# Designing a minibinder against a 4'-phosphopantetheinyl transferase

The target is a 4'-phosphopantetheinyl transferase from Bacilli, possibly a single domain of the protein.

Target sequence: MVEEAIELLKQQTGIATKAEDWGEESVTLGSYEVDPDTIPVGIELPSFVLATMYLYMANQQEFVVYFLEDSFTHQSIAKGLLVDGKLVWSAV

The starting minibinder, 91 residues long: DIIIIIIAAAGSLSYRGRRLFRYIRRARRRARFVNRARNREKRRRFIEAFLLVYNKMREALRQVTAEERRLFREYIERLERLYRRYRRELR

A model of the two together, with the target as the first chain:
């Protein structure tokens, strides 16, 4: 949910945001669409993942908080924060 | 259209072609965020996000084969028209 994105951004950057500041999208991606540099090292992806992405843009910086799940089981795979497309924090 | 992209992703694209494909898809997603933005300030912020991704897409485009450019030509042309429109909107 967007509340997790708000908390994660605050924890990692100190930036406070409101739910209305964020865009949200969920999309099924093939594993080939996931940039390996944006997820934890050594993670093996199933063929299809459900990606939920939260977008916040301010002061010419792009913040994306993502949550990846197995598309069939919905088991959590990874989550992370991207700043200007670079992974700054992630967890399994 | 989508069938062609799926077939290409299944093994006929180079590493650089897959990267271009990812940036094209990402830019299209940013445009969806722009379209869903409910206020002018948020819309302008998401346009800036689109412009950043579009520039990365152009960089990736220089790295691929002529065949790969032809495969994605229509998508790239649509994104270029959108890029020019968004730049005018920000001014």
């Amino acid at each position: 949910m967007v509340e997790e994105a708000i908390e994660l951004l605050k924890q990692q950057t100190g930036i406070a945001t409101k739910a209305e500041d964020w865009g949200e999208e969920s999309v099924t991606l093939g594993s080939y669409e996931v940039d390996p540099d944006t997820i934890p090292v050594g993670i093996e992806l199933p063929s299809f993942v459900l990606a939920t992405m939260y977008l916040y843009m301010a002061n010419q910086q792009e913040f994306v908080v993502y949550f990846l799940e197995d598309s069939f089981t919905h088991q959590s795979i990874a989550k992370g924060l991207l700043v200007d497309g670079k992974l700054v924090w992630s967890a399994v | 259209d989508i069938i062609i992209i799926i077939i290409a992703a299944a093994g006929s694209l180079s590493y650089r072609g897959r990267r271009l494909f990812r940036y094209i898809r990402r830019a299209r997603r940013r445009a969806r965020f722009v379209n869903r933005a409910r206020n002018r300030e948020k819309r302008r912020r998401f346009i800036e996000a689109f412009l950043l991704v579009y520039n990365k897409m152009r960089e990736a485009l220089r790295q691929v084969t002529a065949e790969e450019r032809r495969l994605f030509r229509e998508y790239i042309e649509r994104l270029e028209r959108l890029y020019r429109r968004y730049r005018r909107e920000l001014r």

The site spans strands, short helices and loops. It includes acidic target residues such as Glu25, Glu33 and Asp35, and hydrophobic ones such as Met53, Leu55 and Met57.

Every effect reported here rests on how a predicted structure's interface scores, so structures and outcomes alike are computed, not measured. Each variant is compared with the parent sequence, the best design up to that point. Substitutions are always in the binder, and target residues are marked as such.

## The binder's second and third helices

Q: What do p.Phe21Trp, p.Lys42Asn and p.Phe46Ile do together?

A: Phe21 rests against target Tyr32 and Glu33, Lys42 hydrogen-bonds to the backbone of target Glu20 and Trp22, and Phe46 lies on target Gly23 and Leu55. The variant scores far below the parent sequence. It has no reliable predicted placement on the target, and no single substitution can be blamed.

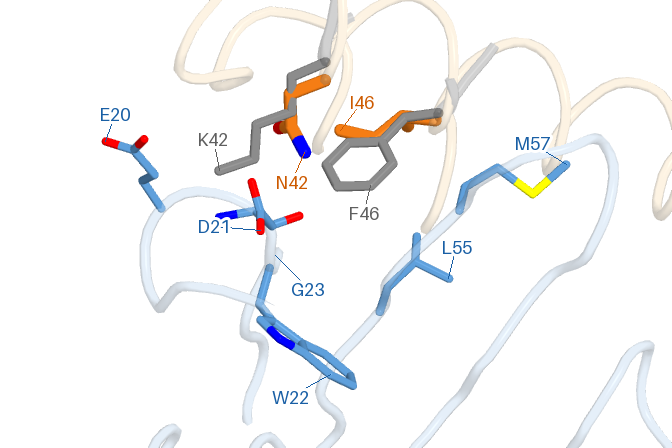
Substitutions p.Lys42Asn and p.Phe46Ile, overlaid on the parent's pose near target Glu20, Trp22, Gly23 and Leu55, with old side chains gray, new ones orange and target residues blue. Each close-up shows one of several predicted models, with close polar atoms joined by dashes; the text goes by what most predictions agree on, which may be fewer bonds.

Q: What about p.Lys42Phe alone?

A: This removes the amine with which Lys42, in helix 3, reaches the backbone of target Glu20 and Trp22. The change is predicted to be severely damaging, and the binder's position becomes uncertain. A phenyl ring cannot donate those hydrogen bonds and probably suits this acidic spot poorly.

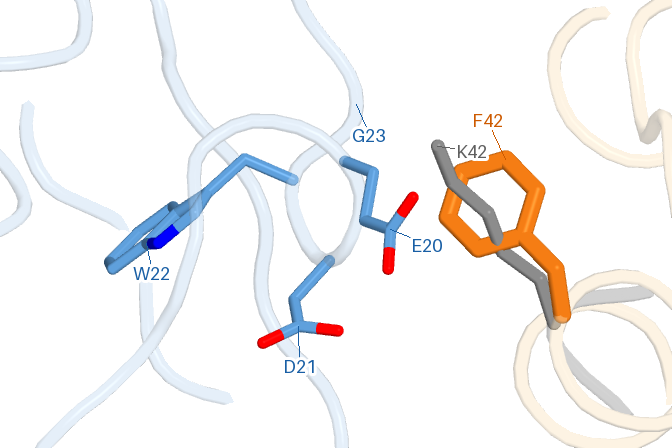
Substitution p.Lys42Phe beside target Glu20, Asp21, Trp22 and Gly23.

Q: How does the combination of p.Phe21Leu, p.Arg32Met and p.Glu48Gln fare?

A: Phe21 contacts target Tyr32 and Glu33, Arg32 forms a salt bridge with target Glu25, and Glu48 grazes target Met57. The variant is predicted to bind much worse. Leu21 makes no consistent contact, and Met32 touches target Glu25 without a charge to pair with it. These losses seem to outweigh Gln48 settling against target Met57 and a new salt bridge from Arg22 to target Asp35.

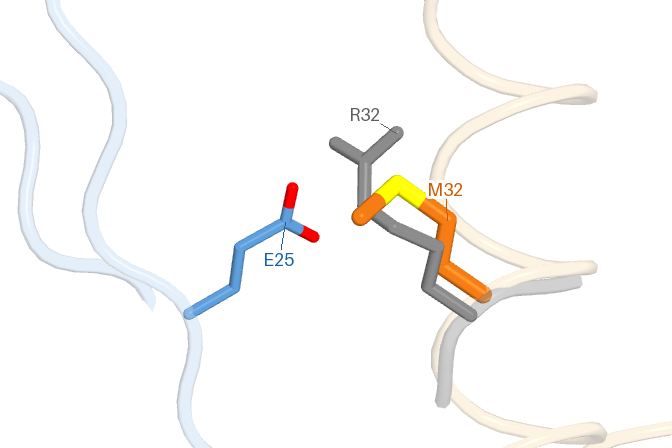
Substitution p.Arg32Met next to target Glu25.

Q: What follows from p.Arg36Lys with p.Leu52Arg?

A: Arg36, in helix 2, pairs with target Glu25, while Leu52, in helix 3, leans on target Met57. The pair is predicted to improve binding, and this variant becomes the parent sequence. Lys36 keeps the salt bridge and adds a hydrogen bond to the backbone of target Glu24. Arg52 forms a salt bridge with target Asp84, and Phe33 gains contact with target Met53. Both new residues suit an acidic surface, and either could be responsible.

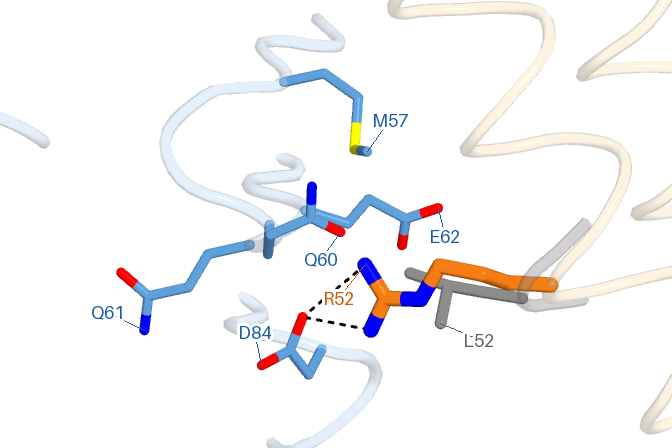
Substitution p.Leu52Arg among target Met57, Gln60, Glu62 and Asp84.

Q: What is the effect of combining p.Arg22Ala, p.Phe33Lys and p.Lys42Gly?

A: Arg22 lies against target Glu33 and Asp35, Phe33 covers target Gly23 to Glu25, Met53 and Leu55, and Lys42 bonds to the target's backbone. The set is predicted to be very harmful, leaving no dependable model of the complex. Removing two long side chains and putting a charge on a partly hydrophobic patch could each contribute.

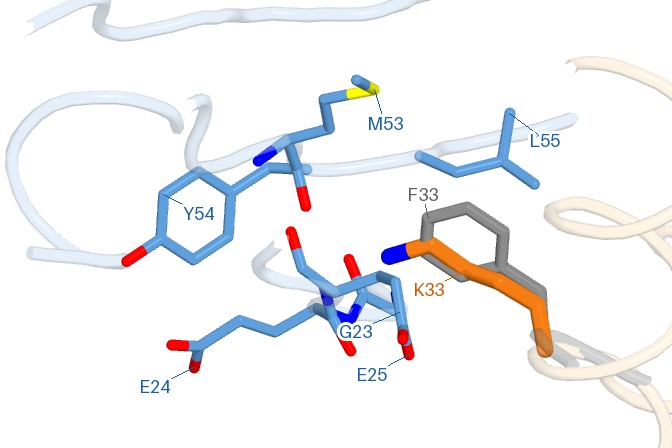
Substitution p.Phe33Lys, overlaid on the parent's pose near target Gly23, Glu25, Met53 and Leu55.

Q: Where do p.Lys42Gln and p.Arg52Leu leave the design?

A: Lys42 bonds to the backbone of target Glu20 and Trp22, and Arg52 pairs with target Asp84. This variant scores below the parent sequence. Gln42 still finds backbone partners, now target Glu20 and Asp21, but Leu52 only brushes target Met57 and Gln60. Phe46 and Ala49 also lose contact with target Met57. Giving up two positive charges near acidic residues plausibly loosens helix 3.

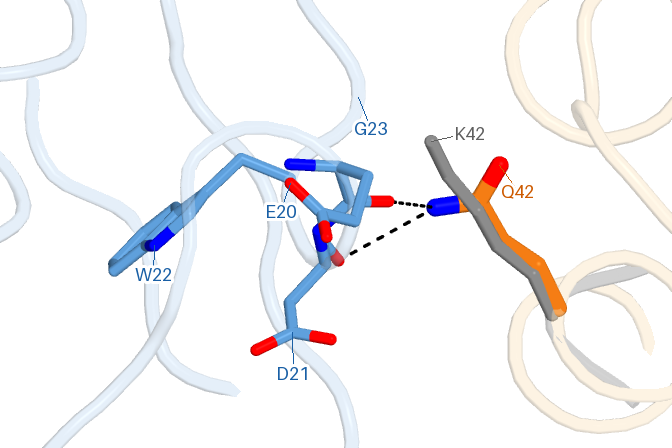
Substitution p.Lys42Gln beside target Glu20, Asp21 and Trp22.

Q: What happens with p.Lys36Thr, p.Arg45Gly and p.Phe46Glu?

A: Lys36 engages target Glu24 and Glu25, Arg45 rests on target Met57, and Phe46 spans target Gly23, Leu55 and Met57. Together they are predicted to impair binding greatly, and no trustworthy arrangement emerges. Threonine cannot form the salt bridge, glycine tends to weaken helices, and glutamate is a poor partner for hydrophobic side chains, so several causes are possible.

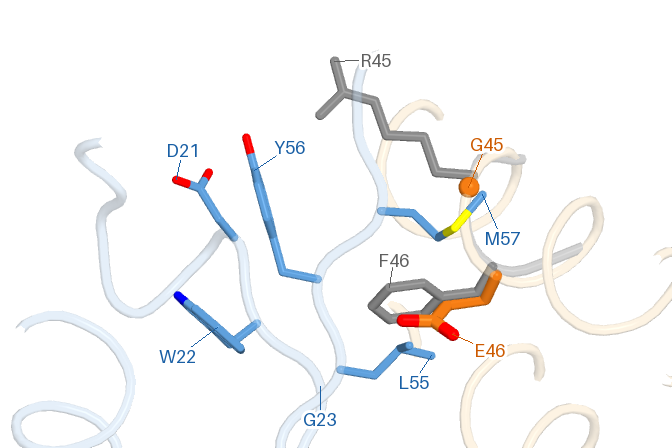
Substitutions p.Phe46Glu and p.Arg45Gly, overlaid on the parent's pose near target Gly23, Leu55 and Met57.

Q: What does p.Arg22Tyr do by itself?

A: Arg22, in helix 2, touches target Glu33 and Asp35 without a steady salt bridge. The substitution is predicted to be advantageous and joins the parent sequence. Tyr22 lies along target Val34, Asp35 and Pro36. Nearby, Arg19 gains salt bridges to target Asp35 and Asp37, and Arg18 bonds to the backbone of target Tyr32, although Phe21 loses touch with that residue. The ring probably fits the valine and proline better, leaving the acids to Arg19.

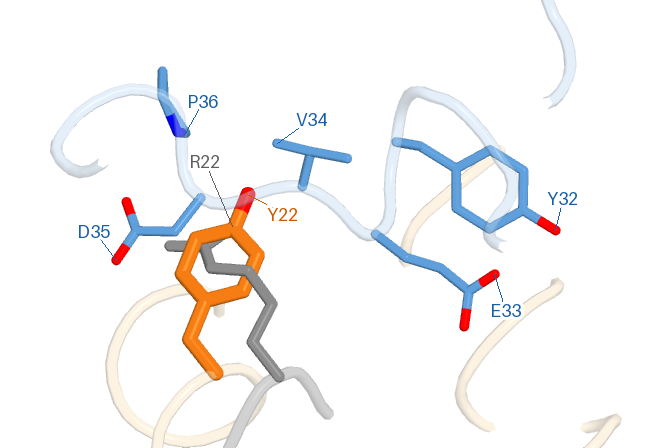
Substitution p.Arg22Tyr alongside target Tyr32 to Pro36.

## The target's strands and the binder's N-terminal region

Q: What comes of p.Phe33Ile with p.Glu48Ile?

A: Phe33 covers the strand surface around target Gly23, Met53 and Leu55, whereas Glu48 only skims target Met57. The predicted result is much worse binding. Ile48 remains peripheral, Ile33 no longer reaches target Glu24 or Met53, and Arg19 loses its salt bridge to target Asp37. The smaller, branched side chain at 33 is the likelier cause, though it is not tested alone.

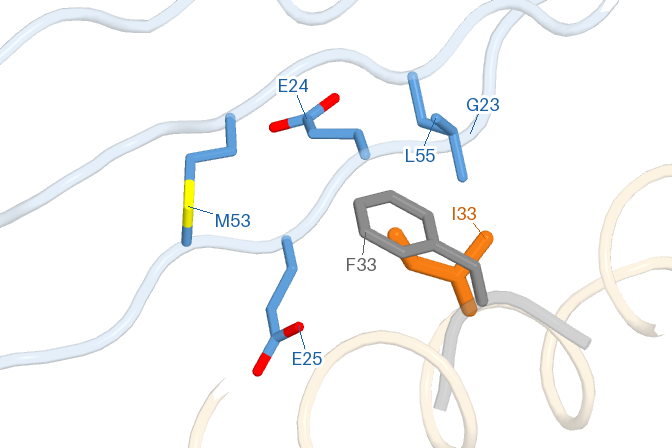
Substitution p.Phe33Ile over target Gly23, Glu24, Glu25, Met53 and Leu55.

Q: How does the design respond to p.Ile6Ser?

A: Ile6 sits in the binder's N-terminal loop, with no lasting target contact. The change is predicted to be harmless but no improvement, so the parent sequence stays. Ser6 also remains clear of the target, which probably explains the indifference.

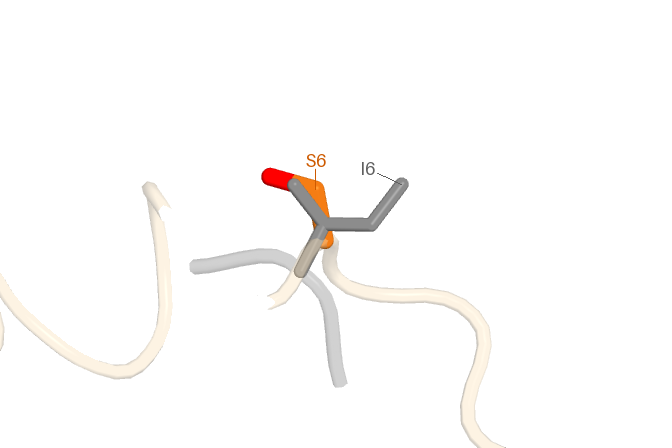
Substitution p.Ile6Ser, with no target residue near enough to be drawn.

Q: What about p.Ala9Leu, p.Arg32Lys and p.Phe33Lys?

A: Ala9, in helix 1, touches target Tyr32, Arg32 pairs with target Glu25, and Phe33 lies across the strands. The variant scores far below the parent sequence and cannot be placed with confidence. Lysine at 33, facing target Met53 and Leu55, is again a suspect. The result cannot show whether lysine alone would serve at 32.

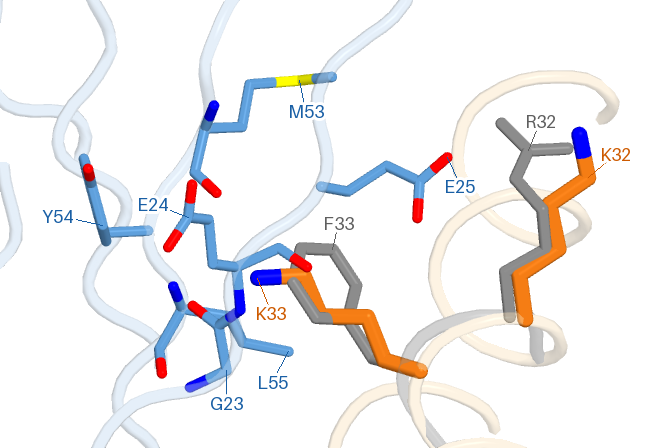
Substitutions p.Phe33Lys and p.Arg32Lys, overlaid on the parent's pose near target Glu25, Met53 and Leu55.

Q: What do p.Ile4Arg and p.Arg45Asp bring?

A: Ile4 is a loop residue without a regular target partner, and Arg45 lies on target Met57. The pair is predicted to be tolerated, scoring about level with the parent sequence, and is not kept. Arg4 forms a salt bridge with target Glu33, Asp45 still touches target Met57, and Lys42 shifts its backbone bonding to target Asp21. Position 45 may not need a positive charge, though a gain and a loss could be cancelling.

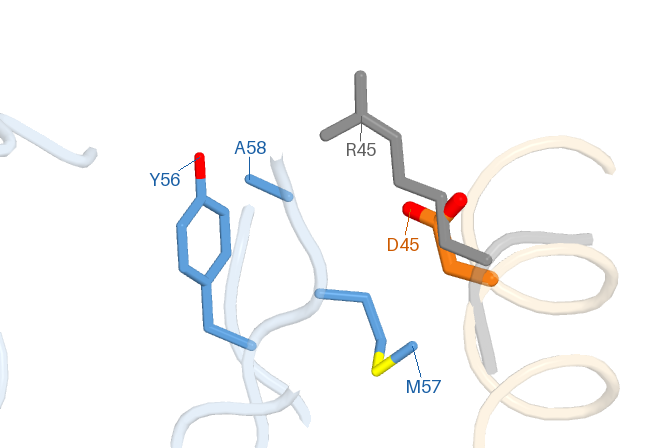
Substitution p.Arg45Asp near target Tyr56, Met57 and Ala58.

Q: What is the result of p.Ala49Arg?

A: Ala49, in helix 3, sits against target Met57. The substitution is predicted to be highly damaging, and the model no longer settles on a credible complex. Most likely a long, charged side chain cannot fit where the helix approaches the methionine so closely.

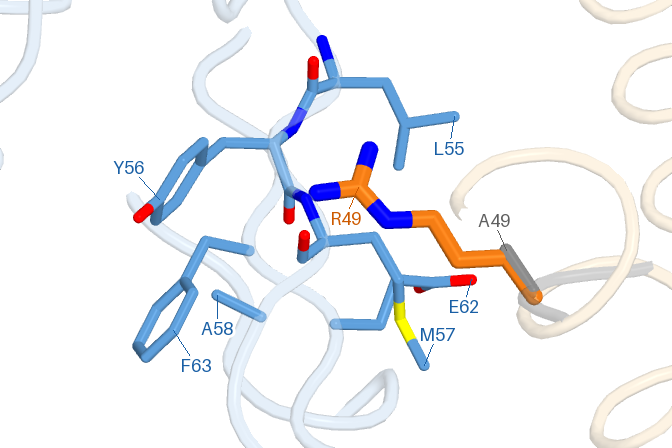
Substitution p.Ala49Arg, overlaid on the parent's pose near target Leu55, Met57 and Glu62.

Q: What happens when p.Phe21Tyr accompanies p.Phe33Tyr?

A: Phe21 now touches only target Glu33, and Phe33 covers the patch around target Met53 and Leu55. Although each ring merely gains a hydroxyl, the variant is predicted to bind far worse. Its placement is too uncertain to assign contacts. One hydroxyl or both may be crowded or buried without a partner.

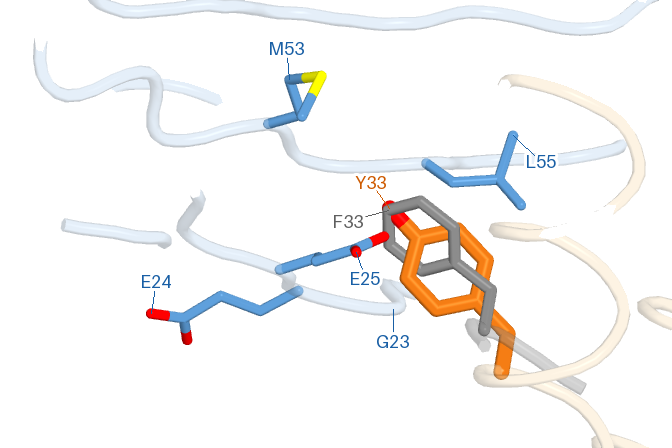
Substitution p.Phe33Tyr over target Gly23, Glu25, Met53 and Leu55.

## Around target Glu25, Glu62 and Tyr32

Q: What does p.Arg32Leu do alone?

A: Arg32, in helix 2, forms a salt bridge with target Glu25. Replacing it is predicted to impair binding sharply. Leu32 still touches the glutamate, as methionine does in the earlier variant, but neither can pair with its charge. Lys42 also slips away from target Asp21. This single change suggests that the salt bridge matters more than contact alone.

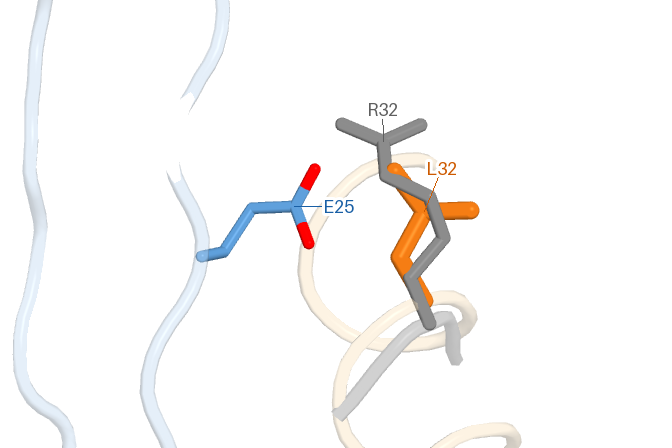
Substitution p.Arg32Leu next to target Glu25.

Q: How do p.Arg30Tyr and p.Phe33Val fare?

A: Arg30 touches target Leu55 and pairs with target Glu62, while Phe33 covers the adjoining strand surface. The variant falls far below the parent sequence in score, with no convincing position on the target. Tyrosine cannot keep the salt bridge and valine offers much less surface than phenylalanine, so either might explain it.

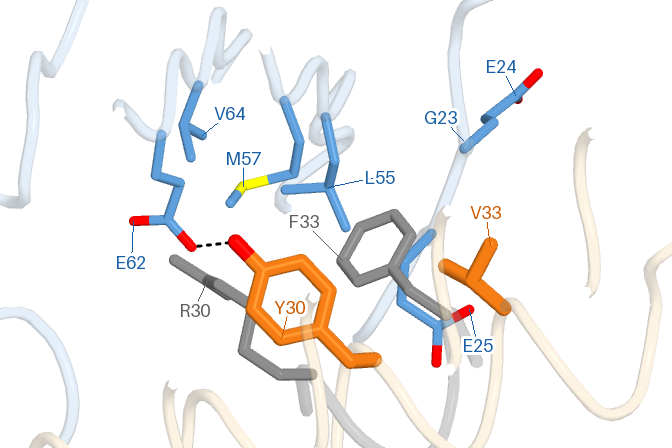
Substitutions p.Phe33Val and p.Arg30Tyr near target Gly23, Glu25, Leu55 and Glu62.

Q: What is the effect of p.Ile6Ser, p.Ile7Glu and p.Ala10Phe?

A: Ile6, in the loop, and Ile7 and Ala10, in helix 1, have no stable contact with the target. The set is predicted to be helpful and is carried forward. Glu7 and Phe10 both lie against target Tyr32, which Ser6 only grazes. The backbone of Ile5 hydrogen-bonds to that tyrosine, Phe21 regains contact with it, and Tyr22 bonds to its backbone in place of Arg18. Since p.Ile6Ser alone is neutral, the gain probably comes from Glu7, Phe10 or both helping to enclose the ring.

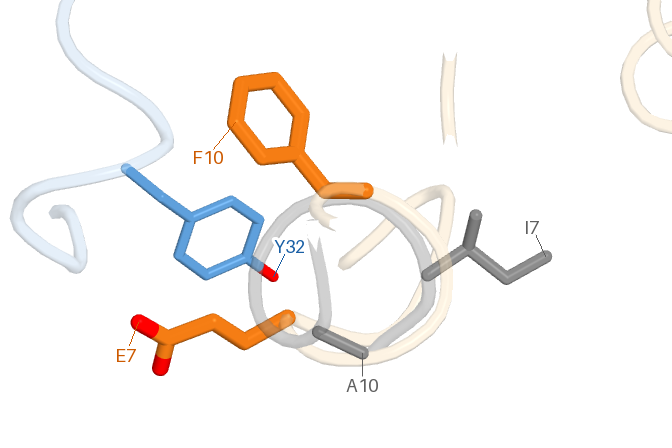
Substitutions p.Ile7Glu and p.Ala10Phe around target Tyr32, with the old binder overlaid on the new pose.

## The complete interface

The best design carries p.Ile6Ser, p.Ile7Glu, p.Ala10Phe, p.Arg22Tyr, p.Arg36Lys and p.Leu52Arg. It scores far above the starting design, and its interface is predicted with confidence.

Final sequence: DIIIISEAAFGSLSYRGRRLFYYIRRARRRARFVNKARNREKRRRFIEAFLRVYNKMREALRQVTAEERRLFREYIERLERLYRRYRRELR

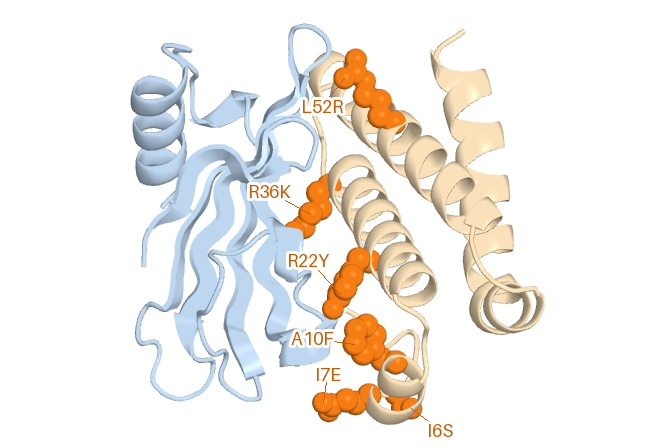
The final complex, with the target pale blue, the binder pale orange and side chains that differ from the start as orange spheres.

The predictions favor a binder with a hydrophobic center surrounded by positive charges. At the center, Phe33 and Phe46 cover target Gly23 and Leu55, and small Ala49 sits against target Met57. Every variant replacing either phenylalanine scores far lower, though always with other substitutions present.

Among the charges, the clearest evidence supports Arg32 facing target Glu25 and Lys42 near the backbone of target Glu20 and Trp22. The favored design also pairs Lys36 with target Glu25, Arg52 with target Asp84, Arg30 with target Glu62, and Arg19 with target Asp35 and Asp37.

Along target Tyr32 to Pro36, the predictions favor aromatic contact: Tyr22 by the valine and proline, and Phe21 and Phe10, together with Glu7, around the tyrosine.

They argue against hydrophobic replacements at binder positions 32 and 42, a long charged residue at 49, and probably smaller or more polar side chains at 33. Position 6 appears permissive, and positions 4 and 45 may be too.